The target was a histidine phosphatase family protein from Mycobacteriales.

Target sequence: MEKVLRVDLVSHGMTEAMRTARFPVDEPLTDAGRRAAAACGRLPAARVLTAPERRAIETAALLGLLGEADDRLRDLDAGAWRGGPLLAVPRGELYTWLTDPKFRGHGGEAVVDVIERTRDWLTDIASEGVPTIAVTHPAVIRAALLVSLDAPPKSFWRIDIPPMCVTRLNYRHDWTLHFRATV

Starting minibinder: MTRKEELDIIVRVGRLYGMPFRMAYASGFTAEELKEYLEENKDSYSEERYKSLEEEIKELEEEEEEENQ

Here is the predicted structure of the unmutated complex.
Amino acid sequence: MEKVLRVDLVSHGMTEAMRTARFPVDEPLTDAGRRAAAACGRLPAARVLTAPERRAIETAALLGLLGEADDRLRDLDAGAWRGGPLLAVPRGELYTWLTDPKFRGHGGEAVVDVIERTRDWLTDIASEGVPTIAVTHPAVIRAALLVSLDAPPKSFWRIDIPPMCVTRLNYRHDWTLHFRATV
Amino acid sequence: MTRKEELDIIVRVGRLYGMPFRMAYASGFTAEELKEYLEENKDSYSEERYKSLEEEIKELEEEEEEENQ
Repeated sequence: MEKVLRVDLVSHGMTEAMRTARFPVDEPLTDAGRRAAAACGRLPAARVLTAPERRAIETAALLGLLGEADDRLRDLDAGAWRGGPLLAVPRGELYTWLTDPKFRGHGGEAVVDVIERTRDWLTDIASEGVPTIAVTHPAVIRAALLVSLDAPPKSFWRIDIPPMCVTRLNYRHDWTLHFRATV
Repeated sequence: MTRKEELDIIVRVGRLYGMPFRMAYASGFTAEELKEYLEENKDSYSEERYKSLEEEIKELEEEEEEENQ
């Protein structure tokens, strides 16, 4: 019996760090972020998972989604850069981060680290076979897309995930990315 | 490193967090610089995405005008 497993990945709403061009800290949504999340309407019933950060938990709550935190859905750990302005980092170092998926110069996670823990998560989700909505971060959603498409790590920076974006993945024998018709 | 190269880096980093033009604007790049960046990189965007980013720049300009009143 081969059912198609559906997994929806939802990016969190706007935060103050995003508004002010800083690396994130564990912070709530802005008022504008809360209004945008509240305006999205409710999603279909499914097992709900969230990233552990306040911004993800608060987004899930505003969507009417109650669920468990899963640590593997946490944001990319930017290490020593956390809370600081983007432009406080030397431009050459930012450029290296954008071009070397193994960069860990900030002392946190490399892009490849996020990809591998997201692969482990997707493997478990596929094994469990439970339709799932996960509220998480653009970095994790990017990683999930790379794993699903068997894309190289460098493609991480070629994916644009705005706030409150729903990305649909289906699993049968492999993961596939699904787009909804807009017309 | 030129200012245009710096803008490109900040836009690409801002994509990680989902709001590249808002984050570039907050980093001190002007709406005019963002419009120029968008036009120079037009072929990298779908028509729909291009229009969405144009509207975002417009919203940022309107927010700045309201703050100055």

All structures and binding changes described here were computed, and none was measured experimentally.

Round 1 made Tyr17→Val and Met19→Tyr in the starting binder, which was the initial parent, meaning the best design so far. Tyr17, in the first helix, had touched target Phe23 and Pro24, while Met19, in the following loop, had touched target Met14, Met18 and Pro163. Predicted binding was sharply reduced. The variant could not be placed reliably, perhaps because valine was too short to replace the aromatic ring, although either mutation could have been responsible.

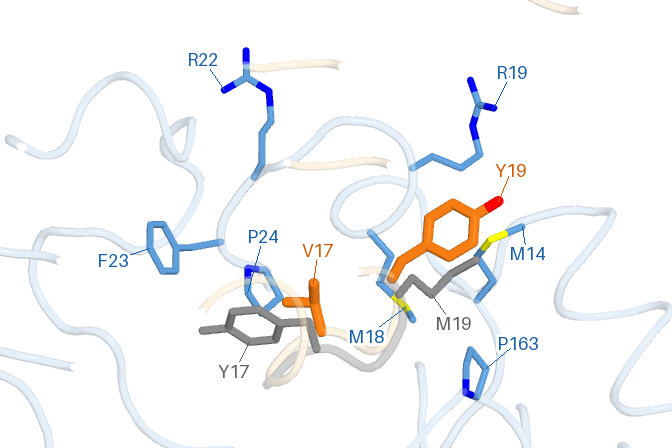
Tyr17→Val and Met19→Tyr near target Met18, Phe23 and Pro24, with old side chains gray, new ones orange and target residues blue. These views use one predicted model apiece and draw its polar contacts as dashes; the text counts only contacts that most of the models share.

Round 2 paired Ile9→Met with Met19→Ile. Ile9, in the first helix, had rested against target Leu94, Tyr95 and Leu98, and Met19 against target Met14, Met18 and Pro163. The pair reduced predicted binding. Ile19 kept those partners, but Met9 traded Tyr95 and Leu98 for Arg91. Binder Glu6, Ile10 and Val13 also lost packing, suggesting a poorer seating of the helix despite new contacts from binder Arg15 and Tyr17.

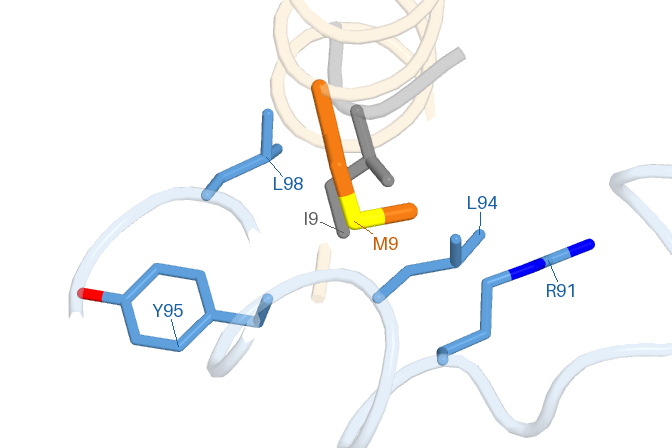
Ile9→Met beside target Arg91, Leu94, Tyr95 and Leu98.

In round 3, Tyr17→His and Met19→Tyr replaced the side chains that met target Phe23 and Pro24, and target Met14, Met18 and Pro163, respectively. Predicted binding was greatly reduced, with no dependable placement. Histidine, smaller and more polar than tyrosine, may have suited this nonpolar patch poorly, but Tyr19 was again an alternative explanation.

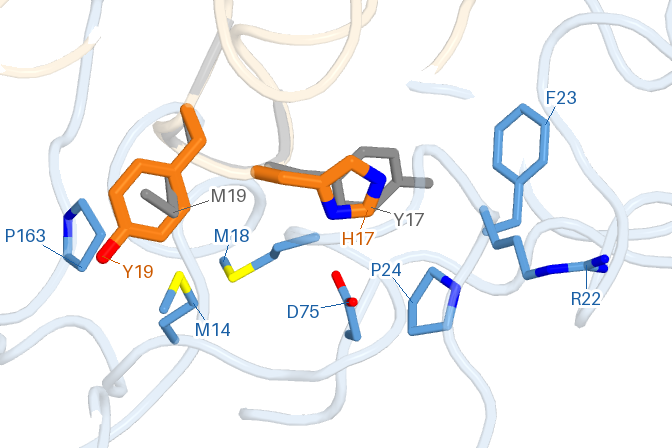
Tyr17→His and Met19→Tyr near target Met14, Met18, Phe23 and Pro24.

Round 4 combined Tyr17→Phe, at the contact with target Phe23 and Pro24, with Arg22→Tyr, where the binder's second helix touched target Arg19. A large reduction in predicted binding followed, and the binding arrangement became uncertain. Phenylalanine lacks only tyrosine's hydroxyl, so either that group mattered or the new ring at position 22 was poorly tolerated.

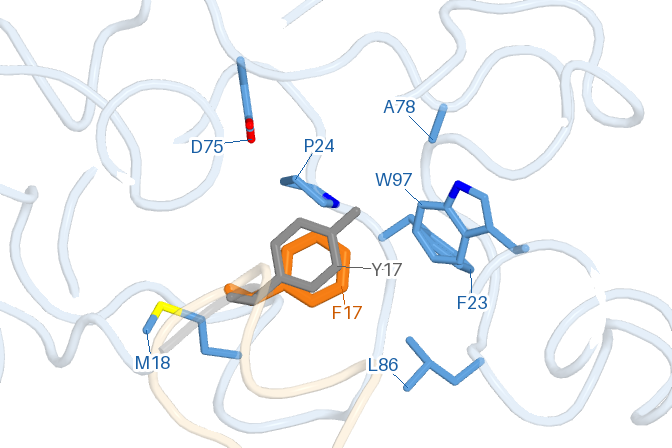
Tyr17→Phe among target Phe23, Pro24, Asp75 and Trp97.

Round 5 introduced Met1→Leu and Met19→Gln. The binder's terminal Met1 had touched target Arg91, and Met19 had met target Met14, Met18 and Pro163. Predicted binding was reduced. Both replacements kept their partners, leaving the loss unexplained, though a polar amide among nonpolar groups may have carried a cost.

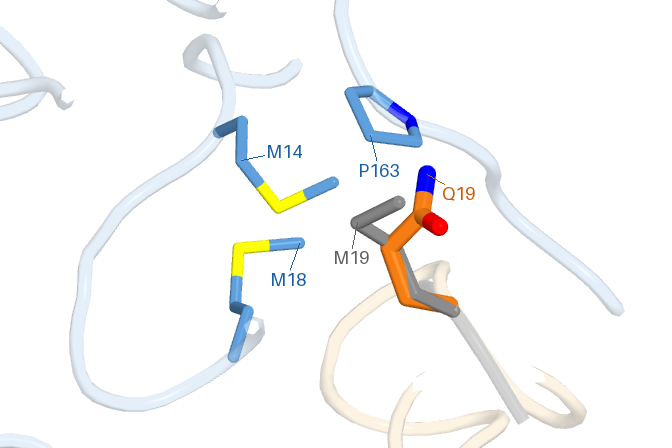
Met19→Gln beside target Met14, Met18 and Pro163.

The mutations in round 6 were Ile10→Leu and Ala24→Leu. Ile10, in the first helix, had contacted target Leu86 and Leu87, while Ala24, in the second, had no consistent partner. Predicted binding improved, and this variant became the parent. Leu10 additionally reached target Arg91, whereas Leu24 stayed off the interface. Binder Leu16 gained target Pro138, Tyr17 gained Trp97, and Met19 moved from Met14 and Met18 toward Ala21, while binder Arg15 lost a backbone hydrogen bond to target Arg142. Either leucine might have encouraged this resettling.

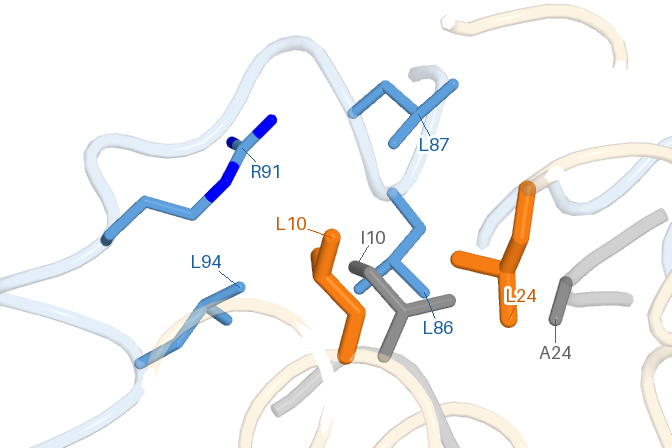
Ile10→Leu and Ala24→Leu, with target Leu86, Leu87, Arg91 and Leu94.

Round 7 tested Gly18→Asn and Tyr25→Phe. Gly18, in the loop, had only grazed target Met18, and Tyr25, in the second helix, made no lasting target contact. The pair improved predicted binding and was carried forward. Asn18 lay against target Met18, Pro162 and Pro163 and hydrogen-bonded to the backbone of Ile161. Filling this space was the likelier benefit, although Phe25, still off the interface, could have helped indirectly.

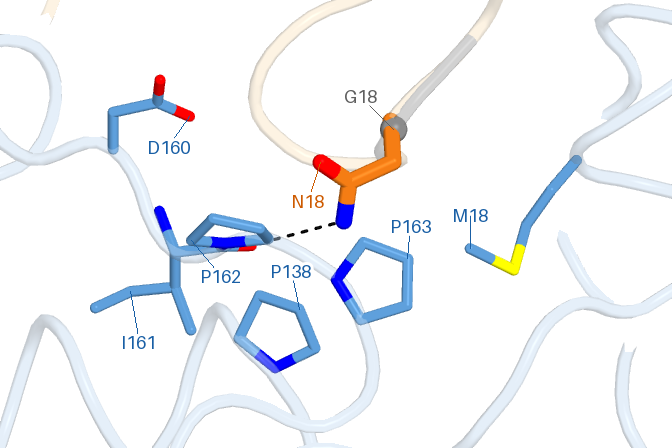
Gly18→Asn near target Met18, Ile161, Pro162 and Pro163.

Round 8 made Asn18→Gly and Met19→Ser. Asn18 held the contacts just described, and Met19 now touched target Ala21, Arg22 and Leu86. Predicted binding was heavily reduced, and no convincing complex emerged. Earlier parents had managed with Gly18, so the trouble probably involved Ser19 or the shrinking of both neighbors together.

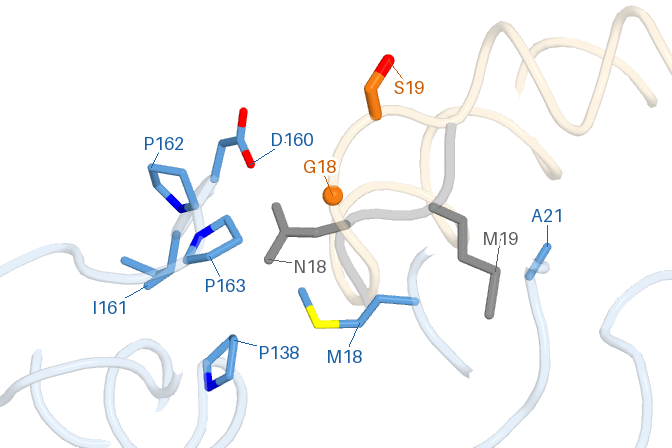
Asn18→Gly and Met19→Ser near target Met18, Ala21, Ile161 and Pro163.

In round 9, Ile9→Gly removed the side chain facing target Leu94, Tyr95 and Leu98, and Asn18→Arg replaced the one bonded to target Ile161. Predicted binding was severely reduced, leaving the binder's position unresolved. Glycine offers little packing and tends to destabilize helices, while a long, charged arginine may have fitted badly beside the target's prolines.

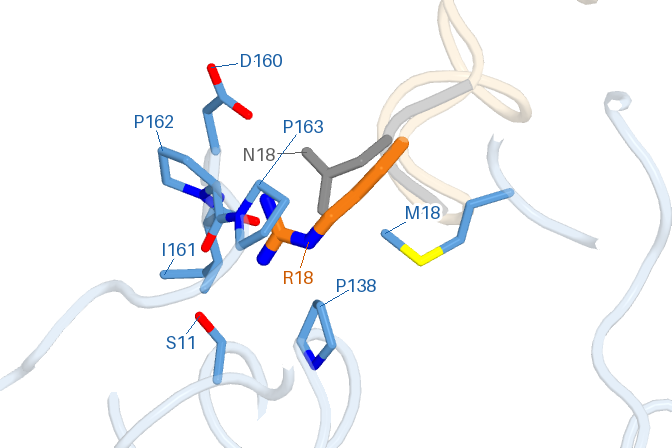
Asn18→Arg, overlaid on the parent's pose, near target Met18, Asp160, Ile161 and Pro162.

Round 10 brought Ile9→Val and Arg12→Leu into the first helix. Both old residues had touched target Leu98, and Ile9 also Leu94 and Tyr95. Predicted binding was essentially unchanged, so the parent stayed. The replacements kept these contacts, and binder Met1 gained target Tyr95. Valine apparently preserved enough of isoleucine's branched shape, and position 12 seemed not to need a charge.

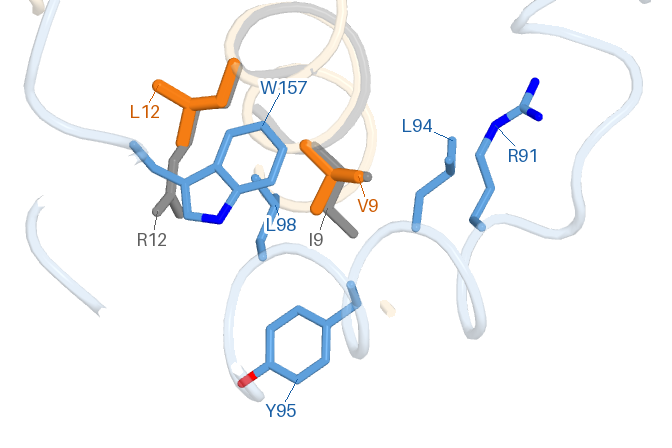
Ile9→Val and Arg12→Leu beside target Leu94, Tyr95 and Leu98.

Round 11 joined Leu10→Ile to Pro20→Arg. Leu10 had contacted target Leu86, Leu87 and Arg91, and Pro20, in the loop, target Arg19. The result was reduced predicted binding. All those contacts survived, and Arg20 even added a backbone hydrogen bond to target Met18. The contacts offered no explanation, though lost proline rigidity or repulsion from target Arg19 was plausible.

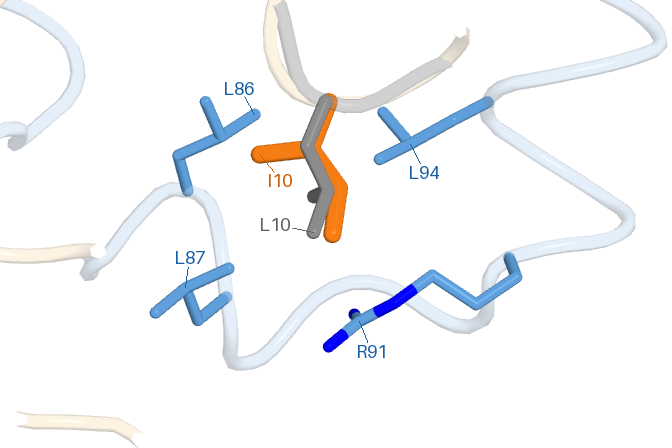
Leu10→Ile beside target Leu86, Leu87, Arg91 and Leu94.

Round 12 made Met23→Leu and Arg49→His. Met23, in the second helix, had touched target Ala21, Leu86 and Leu87, and Arg49, in the fourth, had formed a salt bridge with target Asp160. Predicted binding was reduced. Leu23 reached only target Thr20 and Ala21, and His49 left the interface. Since binder Arg15 took over the salt bridge, losing the target leucines seemed the likelier cause.

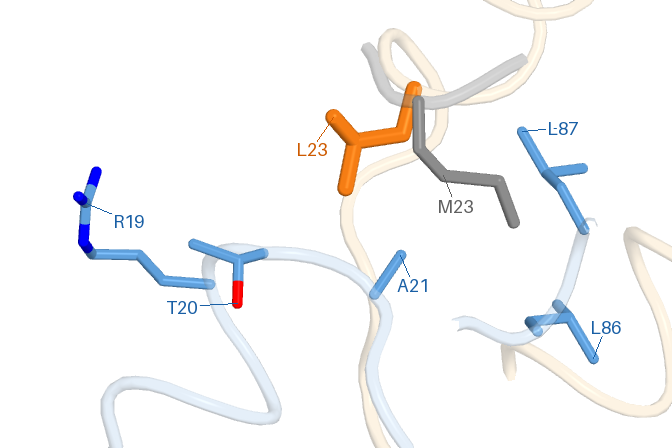
Met23→Leu near target Thr20, Ala21, Leu86 and Leu87.

Round 13 altered the first helix with Glu6→Asp and Leu16→Tyr. Glu6 had formed a salt bridge with target Arg91, and Leu16 had nestled among target Trp97, Pro138, Ala139, Arg142, Phe156 and Trp157. Predicted binding was strongly reduced. Asp6 kept the bridge, but Tyr16 lost Pro138 and Ala139, and binder Ile9 and Asn18 slipped from target Leu98 and Pro162, respectively. Tyrosine was probably too bulky to seat fully in this pocket.

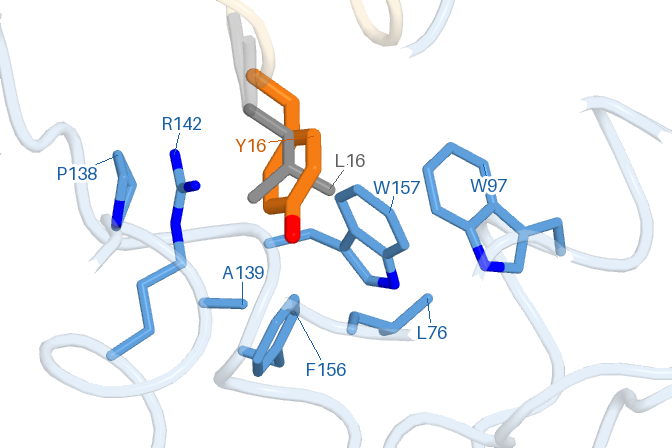
Leu16→Tyr among target Trp97, Pro138, Ala139, Arg142, Phe156 and Trp157.

In round 14, Val13→Leu enlarged a first-helix residue touching target Leu86, Leu94, Trp97 and Leu98, while Leu16→Ala shortened the pocket residue. The reduction in predicted binding was large, and the complex could not be modelled with confidence. Alanine probably left the pocket underfilled, and Leu13 may have added crowding.

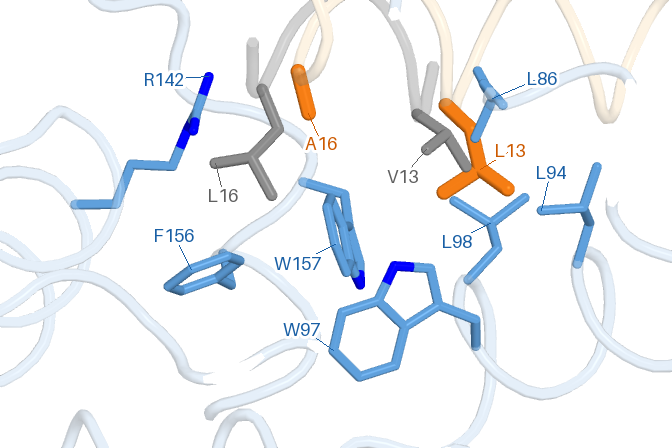
Val13→Leu and Leu16→Ala near target Leu86, Trp97, Leu98, Phe156 and Trp157.

Round 15 introduced Asn18→Trp and Met23→Phe. Asn18 had engaged target Met18, Ile161, Pro162 and Pro163, and Met23 had touched target Ala21, Leu86 and Leu87. Predicted binding improved, making this the new parent. Trp18 gave up the hydrogen bond and Met18 but lay along target Asp160 through Pro163, while Phe23 kept methionine's partners. Binder Arg15 replaced Arg49 in the Asp160 salt bridge, and Tyr17 lost target Trp97. Broad rings plausibly covered both patches better, though their contributions were not separated.

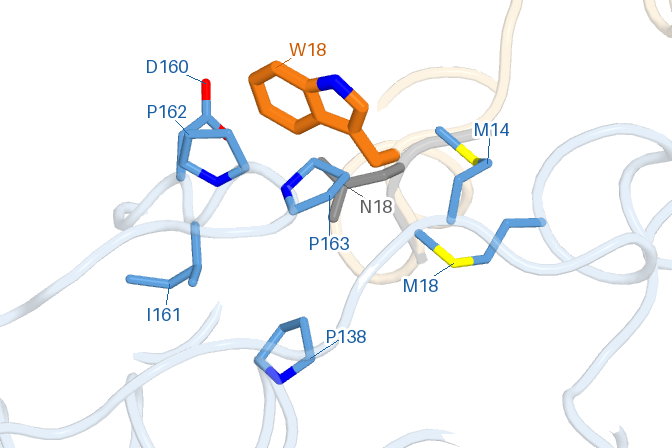
Asn18→Trp beside target Asp160, Ile161, Pro162 and Pro163.

Round 16 paired Arg15→Lys, at the first helix's salt bridge to target Asp160, with Ala26→Asp, at a second-helix position now lacking regular contact. Predicted binding stayed about the same, and the parent was retained. Lys15 kept the bridge and Asp26 remained off the interface, although binder Trp18 lost touch with Asp160. Either positive side chain appeared adequate.

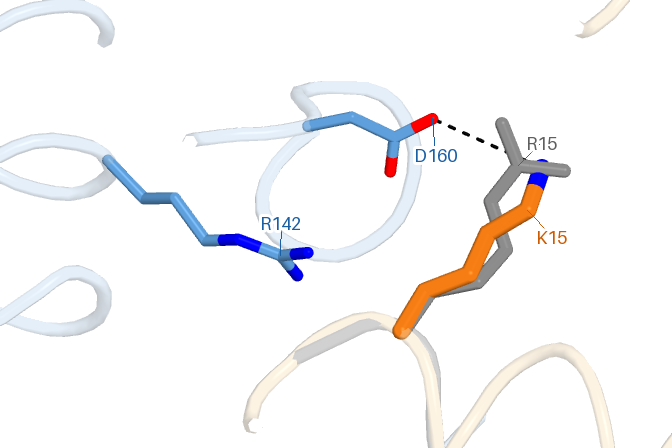
Arg15→Lys near target Arg142 and Asp160.

Round 17 made Trp18→Asn and Phe21→Ile. Trp18 had covered target Asp160 through Pro163, while Phe21, in the second helix, had no persistent partner. These mutations reduced predicted binding. Asn18 recovered its earlier contacts and hydrogen bond, and binder Arg49 rejoined target Asp160. This suggested that tryptophan's surface was worth more than the hydrogen bond, although Ile21 could have disturbed the binder's fold without touching the target.

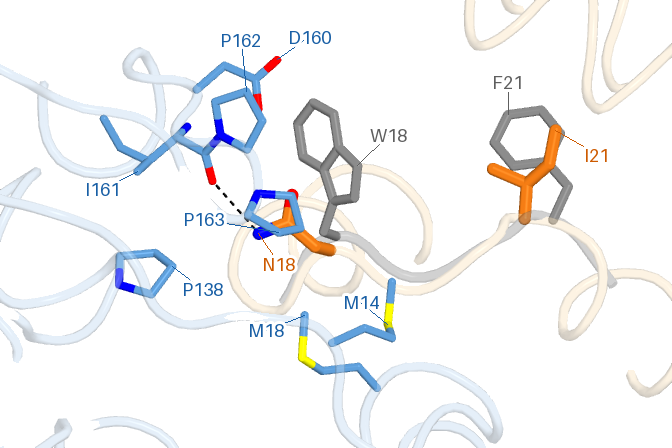
Trp18→Asn and Phe21→Ile, with target Met18, Asp160, Ile161, Pro162 and Pro163.

Round 18 combined Ile9→Gly and Met19→Tyr. Ile9 had touched target Leu94, Tyr95 and Leu98, and Met19 target Ala21, Arg22 and Leu86. Predicted binding was reduced. Gly9 only brushed Leu98, and binder Val13 lost target Leu94. Tyr19 kept methionine's partners, added target Met18 and hydrogen-bonded to the backbone of target Arg22 and Phe23, so lost helix packing probably outweighed any gain. Because Tyr19 could be accommodated here, position 17 looked more suspect in rounds 1 and 3, although the parent differed.

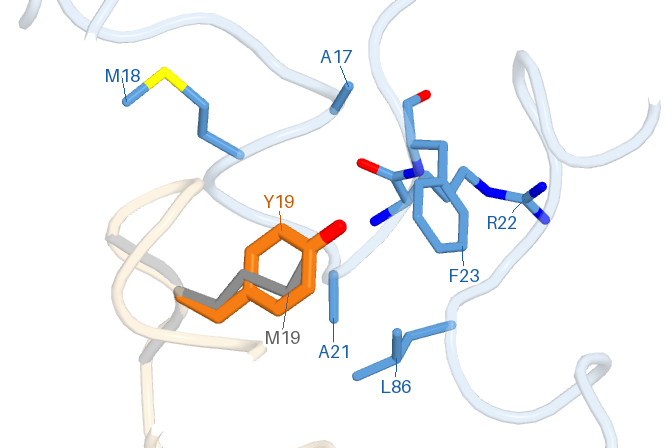
Met19→Tyr near target Met18, Ala21, Arg22, Phe23 and Leu86.

The best design came from round 15, with predicted binding greatly improved over the start and a confidently modelled interface. It carried Ile10→Leu, Gly18→Trp, Met23→Phe, Ala24→Leu and Tyr25→Phe.

Final sequence: MTRKEELDILVRVGRLYWMPFRFLFASGFTAEELKEYLEENKDSYSEERYKSLEEEIKELEEEEEEENQ

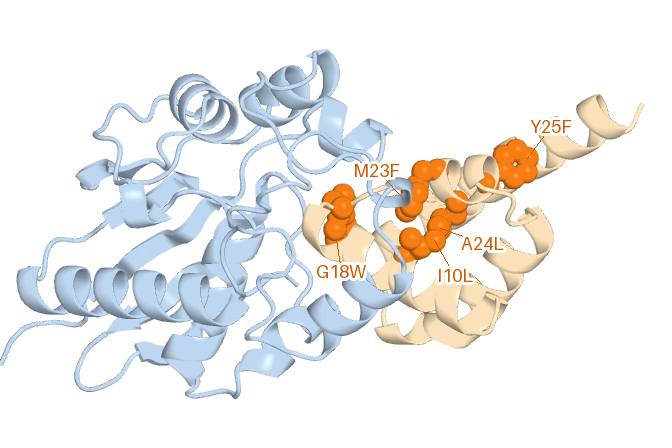
The final complex, with the target pale blue, the binder pale orange and side chains that differ from the start as orange spheres.

Although mutations always came in pairs, the predictions overall favored a nonpolar helix face against target Leu86, Leu87, Leu94, Trp97 and Leu98. On the binder, this meant isoleucine or valine at 9, leucine at 10 and valine at 13, with Leu16 filling the pocket by target Phe156 and Trp157 and Tyr17 meeting target Phe23 and Pro24. Beyond that helix, they favored tryptophan at 18 along target Asp160 through Pro163, methionine at 19, proline at 20, and phenylalanine at 23 reaching the target leucines. The preferred designs also kept an acid at 6 for target Arg91 and a positive residue at 15 for target Asp160.

The predictions argued against glycine or methionine at 9, tyrosine or alanine at 16, replacing Tyr17, arginine at 18 or 20, serine or glutamine at 19, and leucine at 23. Well-fitted nonpolar side chains appeared to matter more to this target than additional hydrogen bonds.